The target is a DUF3227 domain-containing protein from a Candidatus Bathyarchaeota archaeon.

Target sequence: MSISTAALSFDSLVEAAVREAITRTLGEDVWKAIGFYFDPKQAASNPEAFSSILDKMFGSGSRVLQKLITEALLKKVGSLAVVDKQGRSFFDWIQIAKAKFSSNLNNLTQKVH

Starting minibinder sequence: EEEEEEEEEEEFEGLSESFYKDVFKNLSFLIDLLKEKLERKKKGGDREKAKEALERLLKFYERRGPRTSSKALKEVAEKVIEYIRRALRQ

A model of the two together, with the target as the first chain:
């Protein structure tokens, strides 16, 4: 019954958030088409490069998509943070979500001790 | 003919036509990259994947372009559709 949820990685949560945001706004065909260009898990490993690619693909619509991705990701990591007009970058939001994810893992292992 | 038991498009229909205009216009960057892969790659996986991606983007524009009330968006979609069709005819 272990926490084999360790097989769920932060990268996979980011990928799911990207997929959710894009399929809900633009549909499955767009989602599948962009998969031939880049790996959505890159949003976790190199958020600045990923946001730059989104800017090129979607123009100012990229900001809407980045907000939606961030909102979906925050829900997946259990954060109550609200994406608003604070001007934080996509990179900053990914780091916030990653810190929450890591804290959740720490709490699980430390509560055993 | 076509029932639309549209499930309430929910929050996604709250997105503006400005958002879709930007998407329609700027996806041309991805289309150019896919077209380049289609034209420069030998037969095989990457070429076939690029063709499939272009076909999916064509479906996207064909579905959304005619349904918009924006004349500017229709014009962008028509130009992109023609561009994709030409690339696929290679």
């Amino acid at each position: 019954m272990s926490i084999s949820t360790a097989a769920l990685s932060f990268d996979s949560l980011v990928e799911a958030a990207v997929r959710e945001a894009i399929t809900r706004t633009l549909g499955e065909d767009v989602w599948k088409a962009i998969g031939f260009y880049f790996d959505p898990k890159q949003a976790a490993s190199n958020p600045e490069a990923f946001s730059s690619i989104l800017d090129k693909m979607f123009g100012s619509g990229s900001r809407v998509l980045q907000k939606l991705i961030t909102e979906a990701l925050l829900k997946k990591v259990g954060s109550l943070a609200v994406v608003d007009k604070q001007g934080r970058s996509f990179f900053d939001w990914i780091q916030i979500a990653k810190a929450k994810f890591s804290s959740n893992l720490n709490n699980l292992t430390q509560k055993v001790h | 003919e076509e029932e639309e038991e549209e499930e309430e498009e929910e929050e996604f229909e709250g997105l503006s036509e400005s958002f879709y205009k930007d998407v329609f216009k700027n996806l041309s960057f991805l289309i150019d990259l896919l077209k380049e892969k289609l034209e420069r790659k030998k037969k095989g996986g990457d070429r076939e994947k690029a063709k499939e991606a272009l076909e999916r983007l064509l479906k996207f524009y064909e579905r959304r372009g005619p349904r918009t009330s924006s004349k500017a968006l229709k014009e962008v979609a028509e130009k992109v559709i023609e561009y994709i069709r030409r690339a696929l005819r290679q």

All structures, and all verdicts on whether a mutation helps, harms or spares binding, are computed rather than measured.

## Mutant 1: A53K, L57N, F60W

Introducing A53K, L57N and F60W into the binder's second helix is predicted to be severely damaging. Originally, binder Ala53 and Leu57 rest against target Ala33, and binder Phe60 covers target Leu26 and Val30. The mutant cannot be placed reliably, so its contacts are unknown. Added bulk and polarity probably suit this close, nonpolar fit poorly. The starting design remains the current lead.

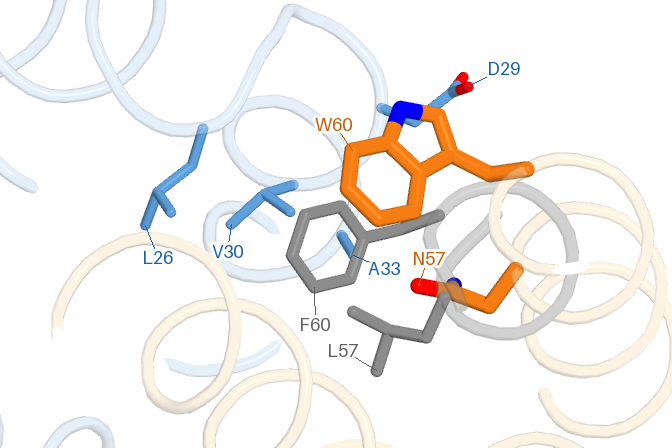
F60W and L57N laid onto the earlier pose near target Leu26, Val30 and Ala33, with old side chains gray, new ones orange and target residues blue. In every panel, a dashed line is a polar contact in that particular model; the text counts only contacts that most of the models share.

## Mutant 2: D22E, K49R, R56Y

D22E, K49R and R56Y are predicted to be tolerated, with no clear change. Binder Glu22 preserves a hydrogen bond to target Ser60, and binder Arg49 still meets target Phe36. At binder position 56, tyrosine gives up a salt bridge to target Asp29, but removes a positive charge beside target Lys32 and reaches Phe36. These effects may cancel. The mutations are not kept.

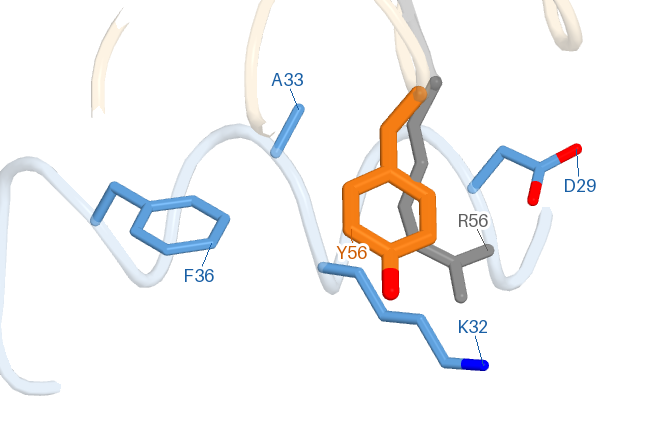
R56Y beside target Asp29, Lys32 and Phe36.

## Mutant 3: N26S, F29W, K59R

With N26S, F29W and K59R, the modelled interface improves. Binder Ser26 stays against target Phe58 and adds a hydrogen bond to the backbone of target Gly59. Binder Trp29 leans on target Lys56, which phenylalanine only grazed, while binder Arg59 maintains contact with target Asp29. The new bond and the broader ring may both help. All three mutations enter the current lead.

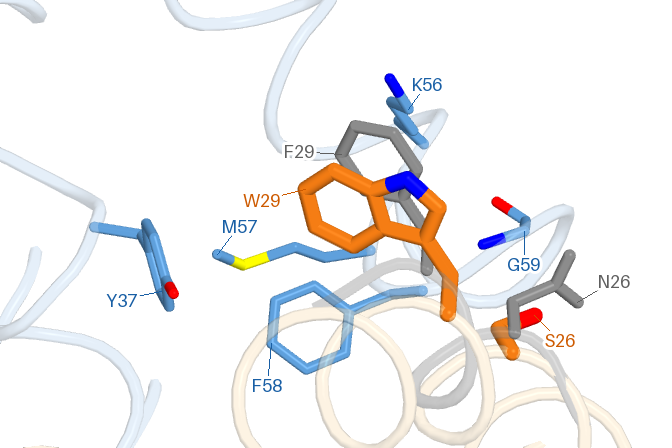
N26S and F29W with target Tyr37, Lys56, Phe58 and Gly59.

## Mutant 4: E11D, L27Y, R56D

The mutant carrying E11D, L27Y and R56D comes out far behind in the prediction and is discarded. No dependable complex emerges, but the old contacts suggest reasons. Aspartate at binder position 56 would face target Asp29 with a like charge in place of a salt bridge, and tyrosine may not fit where binder Leu27 meets target Phe58. Binder Glu11 has only a marginal contact to lose, with target Arg24.

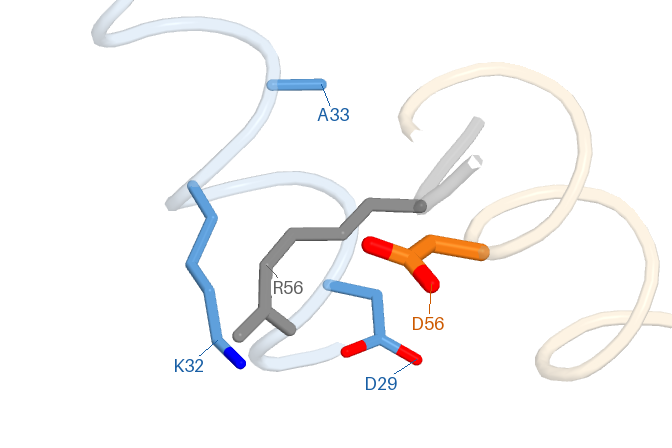
R56D near target Asp29, Lys32 and Ala33.

## Mutant 5: E11P, L27A, R63E

E11P, L27A and R63E bring a large predicted loss. Shortened to alanine, binder residue 27 leaves target Phe58 and scarcely reaches target Met57. The salt bridge from binder Arg63 to target Asp29 disappears, and neither Glu63 nor Pro11 of the binder holds a lasting contact. Lost packing and lost charge pairing are both plausible causes. The current lead stands.

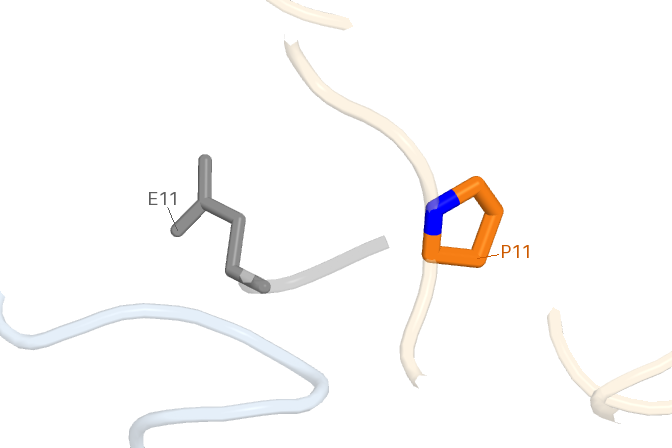
E11P, with the old binder laid onto the new pose and no target residue near enough to draw.

## Mutant 6: D22E, P66V

The pair D22E and P66V is predicted to be advantageous. The contacts do not explain why: binder residue 22 loses its hydrogen bond to target Ser60 and merely skims that region, while binder residue 66 has no stable target contact before or after. Replacing proline might benefit the second helix, but that is conjecture. Both mutations join the current lead.

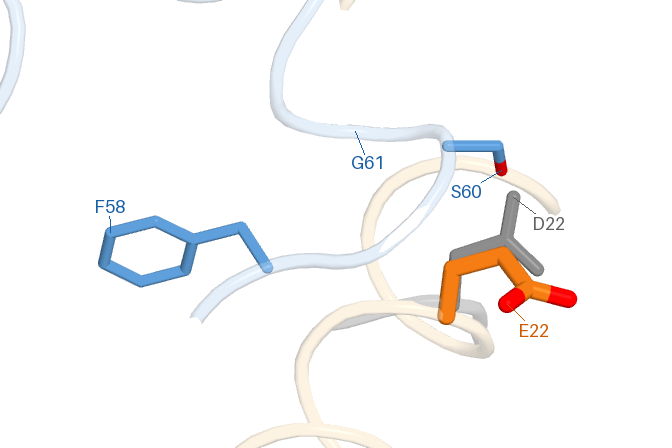
D22E near target Phe58, Ser60 and Gly61.

## Mutant 7: E17D, L34F

E17D with L34F comes out level in the prediction. Binder Phe34 settles against target Phe36, which leucine hardly reached, and binder Glu52 also meets that ring. Binder residue 17 engages the target in neither form. The added contact brings no evident benefit here, and neither mutation is retained.

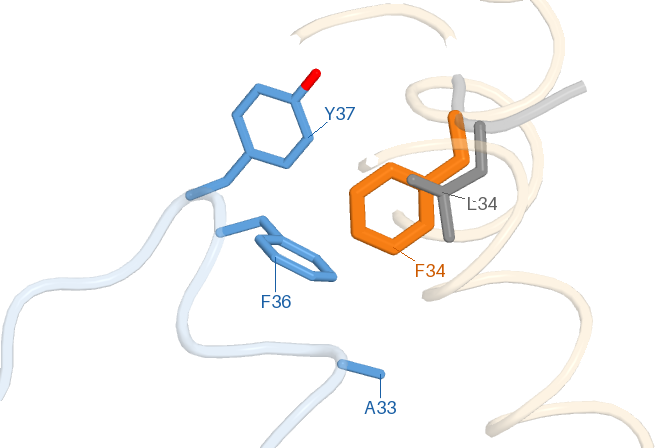
L34F beside target Ala33, Phe36 and Tyr37.

## Mutant 8: G14V, A53Y

After G14V and A53Y, the modelled interface deteriorates sharply, leaving no trustworthy arrangement of the two chains. In the current lead, which is unchanged, binder Gly14 has no regular target partner, whereas binder Ala53 nestles against target Ala33 and Phe36. A space that suits a methyl group probably cannot hold a tyrosine ring, although losing the flexible loop glycine could also matter.

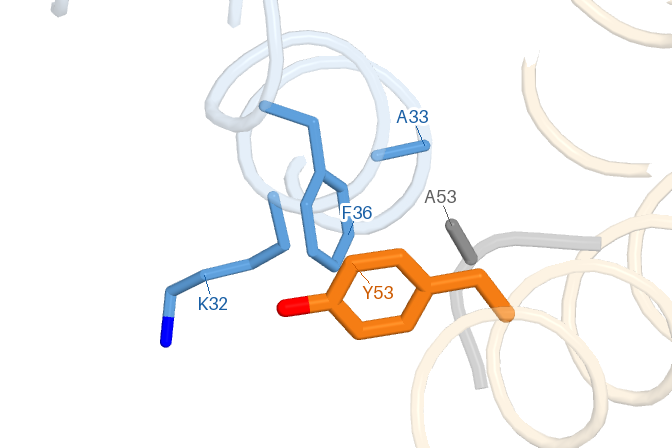
A53Y laid onto the earlier pose near target Lys32, Ala33 and Phe36.

## Mutant 9: V23Y, W29M, R56K

Together, V23Y, W29M and R56K are predicted to be highly damaging and are dropped. The mutant's placement is uncertain. Tyrosine may overfill the site of binder Val23 against target Leu26 and Phe58. Binder Trp29, which in the current lead lies on target Tyr37 and Met57, also makes a hydrogen bond to the backbone of target Lys56 that a methionine side chain cannot donate. Lysine at least preserves the charge at binder position 56.

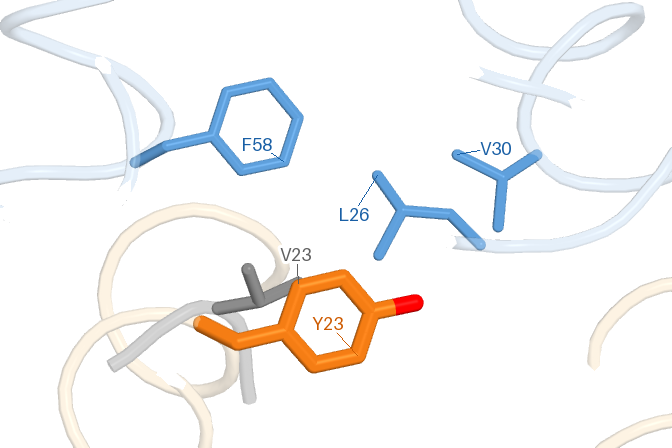
V23Y among target Leu26, Val30 and Phe58.

## Mutant 10: E13Y, A50F, A53L

A heavy predicted loss follows E13Y, A50F and A53L, with no credible bound structure. Binder Glu13 makes no consistent target contact, but binder Ala50 lies at the edge of target Phe36, and binder Ala53 sits directly against it. Enlarging both alanines plausibly forces the helix away from the target. None of the mutations is kept.

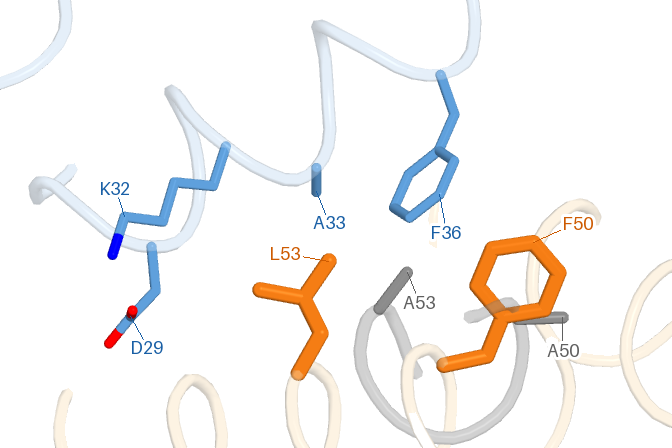
A53L and A50F near target Lys32, Ala33 and Phe36.

## Mutant 11: E13R, R59T

E13R and R59T are predicted to be neutral. Binder Arg13 reaches target Arg24, bringing like charges together in a way that may offset the new contact. Binder Thr59 meets target Asp29 more fully than arginine does in the current lead, and a backbone hydrogen bond forms between binder Leu27 and target Met57. The mutations are not adopted.

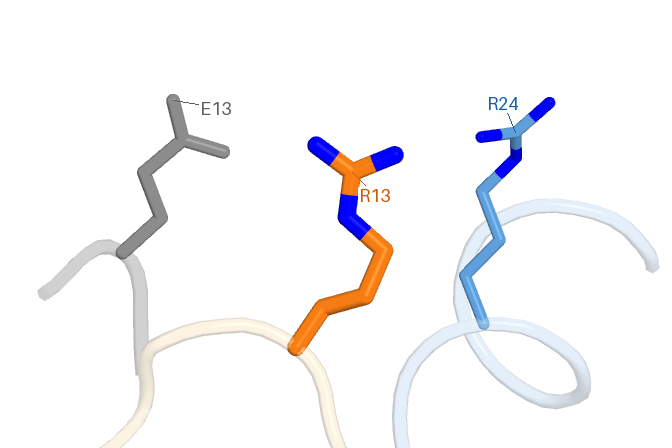
E13R beside target Arg24, with the old binder laid onto the new pose.

## Mutant 12: F19L, V23W, S26Y

The combination F19L, V23W and S26Y falls far behind in the prediction and is set aside. Its contacts cannot be assigned with confidence. Binder Phe19 normally spans target Thr25, Leu26, Gly61, Val64 and Leu65, a patch that leucine may underfill. Conversely, large rings replacing binder Val23 and Ser26 probably crowd target Phe58 and sacrifice the hydrogen bond to target Gly59.

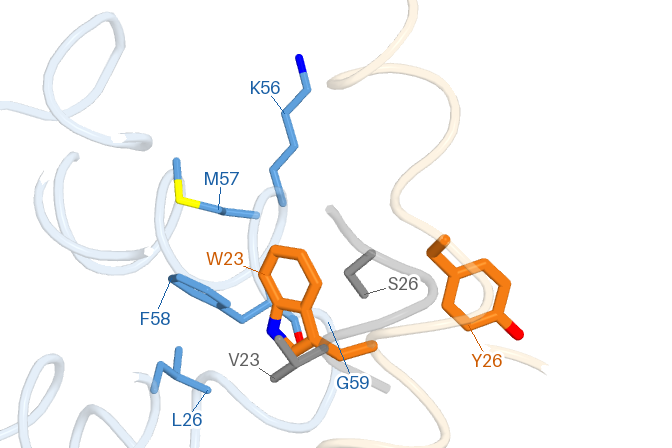
S26Y and V23W laid onto the earlier pose near target Leu26, Phe58 and Gly59.

## Mutant 13: L34M, A53P, F60R

L34M, A53P and F60R cause a severe predicted loss, and no reliable binding mode is found. Proline at binder position 53 may distort the helix facing target Ala33, while arginine at binder position 60 would put a charge against nonpolar target Leu26 and Val30. Binder Leu34 only brushes target Phe36, making its replacement a less obvious suspect. The current lead is retained.

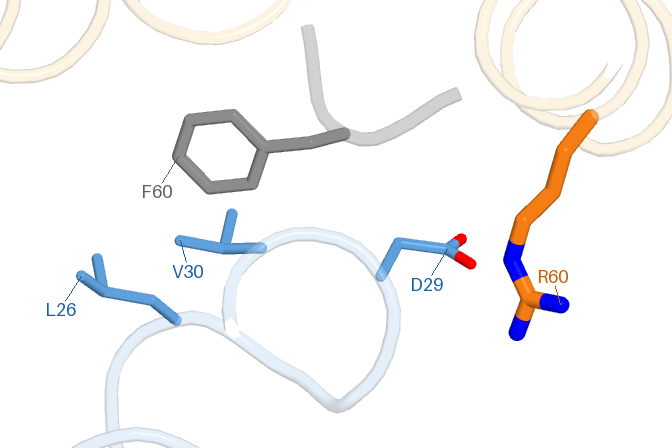
F60R laid onto the earlier pose near target Leu26, Asp29 and Val30.

## Mutant 14: L33K, L34F, R56Y

With L33K, L34F and R56Y, the binder comes out ahead in the prediction. Its Lys33 keeps contact with target Tyr37, presumably through the hydrocarbon part of the side chain, and its Phe34 engages target Phe36 and Tyr37. Binder Tyr56 loses the salt bridge to target Asp29, but reaches Phe36 and removes the like charge near target Lys32. Elsewhere, binder Leu27 and Leu30 gain contacts with target Met57, and binder Glu52 with Phe36.

R56Y and L34F each appear earlier in a neutral mutant, so the gain could reflect their pairing around target Phe36, the new lysine or the changed background. All three mutations pass into the current lead.

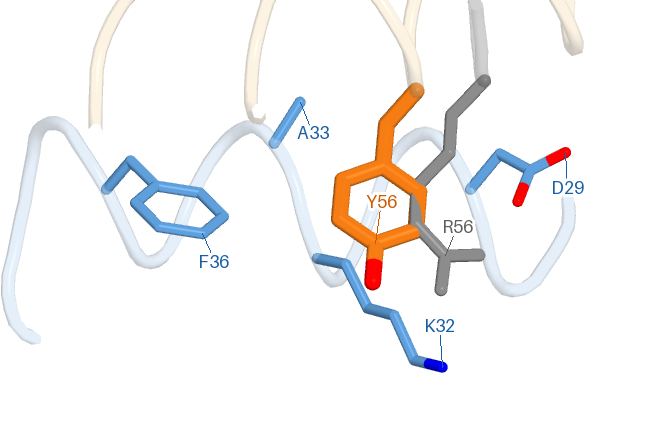
R56Y with target Asp29, Lys32, Ala33 and Phe36.

## Mutant 15: L15F, L38V, S70L

The modelled interface deteriorates with L15F, L38V and S70L. Binder Phe15 retains contact with target Thr25 and extends to target Leu68, and binder Arg64 meets target Leu26, but binder Phe12 loses Thr25. The larger ring may unsettle the loop. Binder positions 38 and 70 stay off the interface, though they could affect the fold. The mutations are rejected.

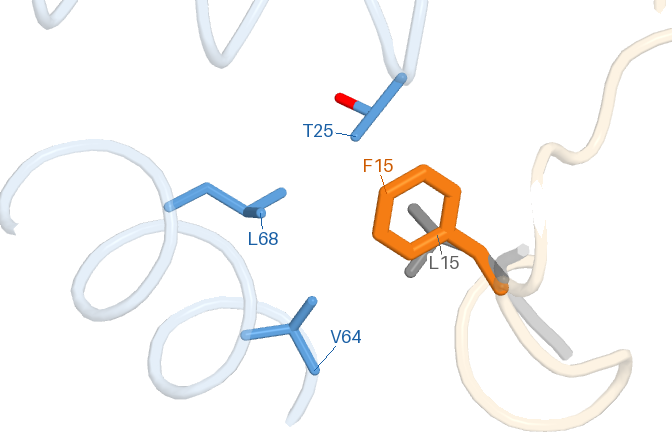
L15F near target Thr25, Val64 and Leu68.

## Mutant 16: F12P, L15F, S26N

F12P, L15F and S26N are predicted to be damaging. Binder Phe15 adds target Val64 and Leu68 to its contacts, but proline surrenders most of the hold that binder Phe12 has on target Arg24 and Thr25. Binder Asn26 lacks serine's hydrogen bond to target Gly59, and binder Glu22 also leaves that glycine. The losses apparently outweigh the additions, and the current lead stays.

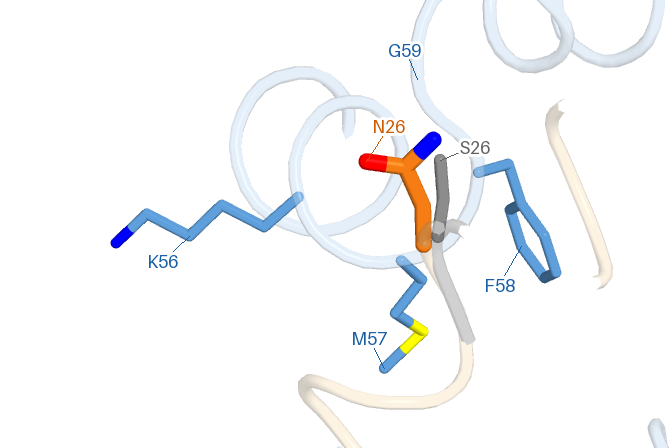
S26N beside target Met57, Phe58 and Gly59.

## Mutant 17: V23L, E52M, Y56R

V23L, E52M and Y56R produce a large predicted loss and are not carried forward. Binder residues 52 and 56 both lose target Phe36, although Arg56 recovers the salt bridge to target Asp29, along with the like charge near target Lys32. Binder Leu23 keeps valine's partners, yet the hydrogen bonds from binder Tyr20 and Ser26 to the target backbone vanish. The longer leucine may be nudging the first helix out of position.

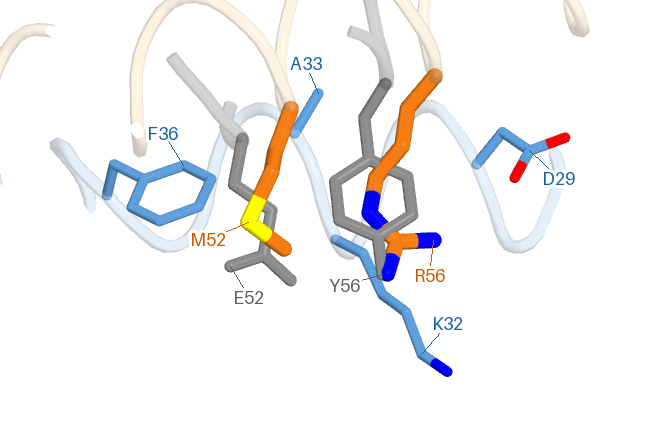
Y56R and E52M near target Asp29, Lys32 and Phe36.

## Mutant 18: E22Y, L30F, A53S

The mutant with E22Y, L30F and A53S ends far behind in the prediction and is discarded. New contacts do form: binder Tyr22 reaches target Phe58, binder Phe30 reaches target Ile34, and binder Ser53 hydrogen-bonds to the backbone of target Ala33. However, residue 53 leaves target Phe36, and binder Ser26 and Leu27 lose their hydrogen bonds to target Gly59 and Met57, with Ser26 switching to Met57. The binder seems to shift into a poorer fit.

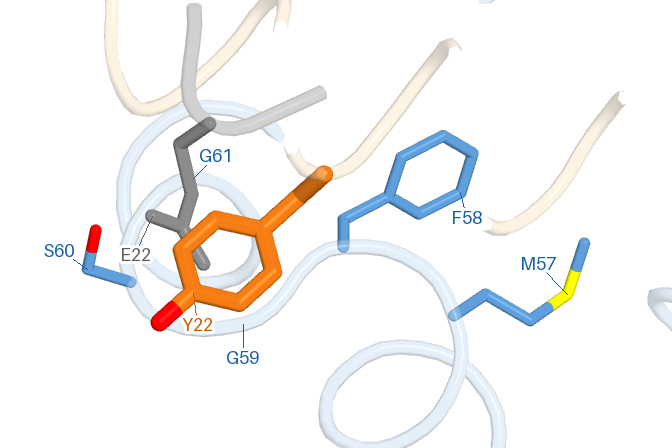
E22Y near target Phe58, Gly59 and Ser60.

## The final design

Mutant 14 is the best design overall, far ahead of the start in the prediction. It carries D22E, N26S, F29W, L33K, L34F, R56Y, K59R and P66V.

Final sequence: EEEEEEEEEEEFEGLSESFYKEVFKSLSWLIDKFKEKLERKKKGGDREKAKEALEYLLRFYERRGVRTSSKALKEVAEKVIEYIRRALRQ

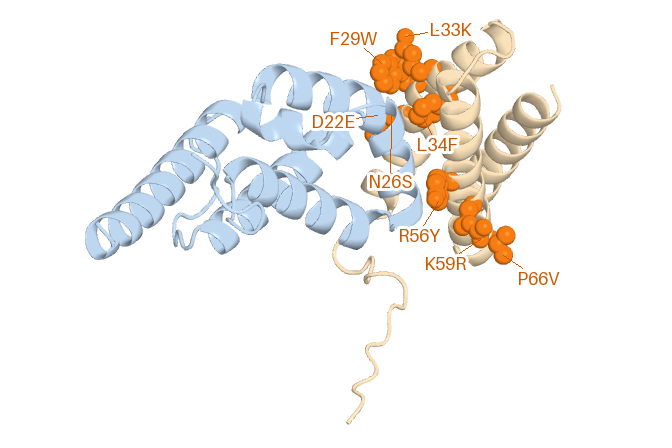
The final complex, with the target pale blue, the binder pale orange and side chains that differ from the start as orange spheres.

## What the target wants from a binder

Because every mutant combines mutations, preferences at single positions are inferences. The predictions favor a hydrophobic center, with binder Phe19, Val23, Leu27 and Phe60 covering the surface around target Leu26 and Phe58, and binder Ala53 and Leu57 against target Ala33. Beside it, they favor aromatic side chains at binder positions 29, 34 and 56 around target Phe36 and Tyr37. Binder Phe12 and Leu15 cover target Thr25. Polar anchors complete the fit: binder Tyr20, Ser26 and the Leu27 backbone bond to the target backbone, and binder Arg63 pairs with target Asp29.

The predictions disfavor mutants that enlarge binder Ala53 or Val23, put charge into the hydrophobic center, or place acids at binder positions 56 or 63. They favor a close fit that preserves the bonds to the target backbone over extra contacts made at their expense.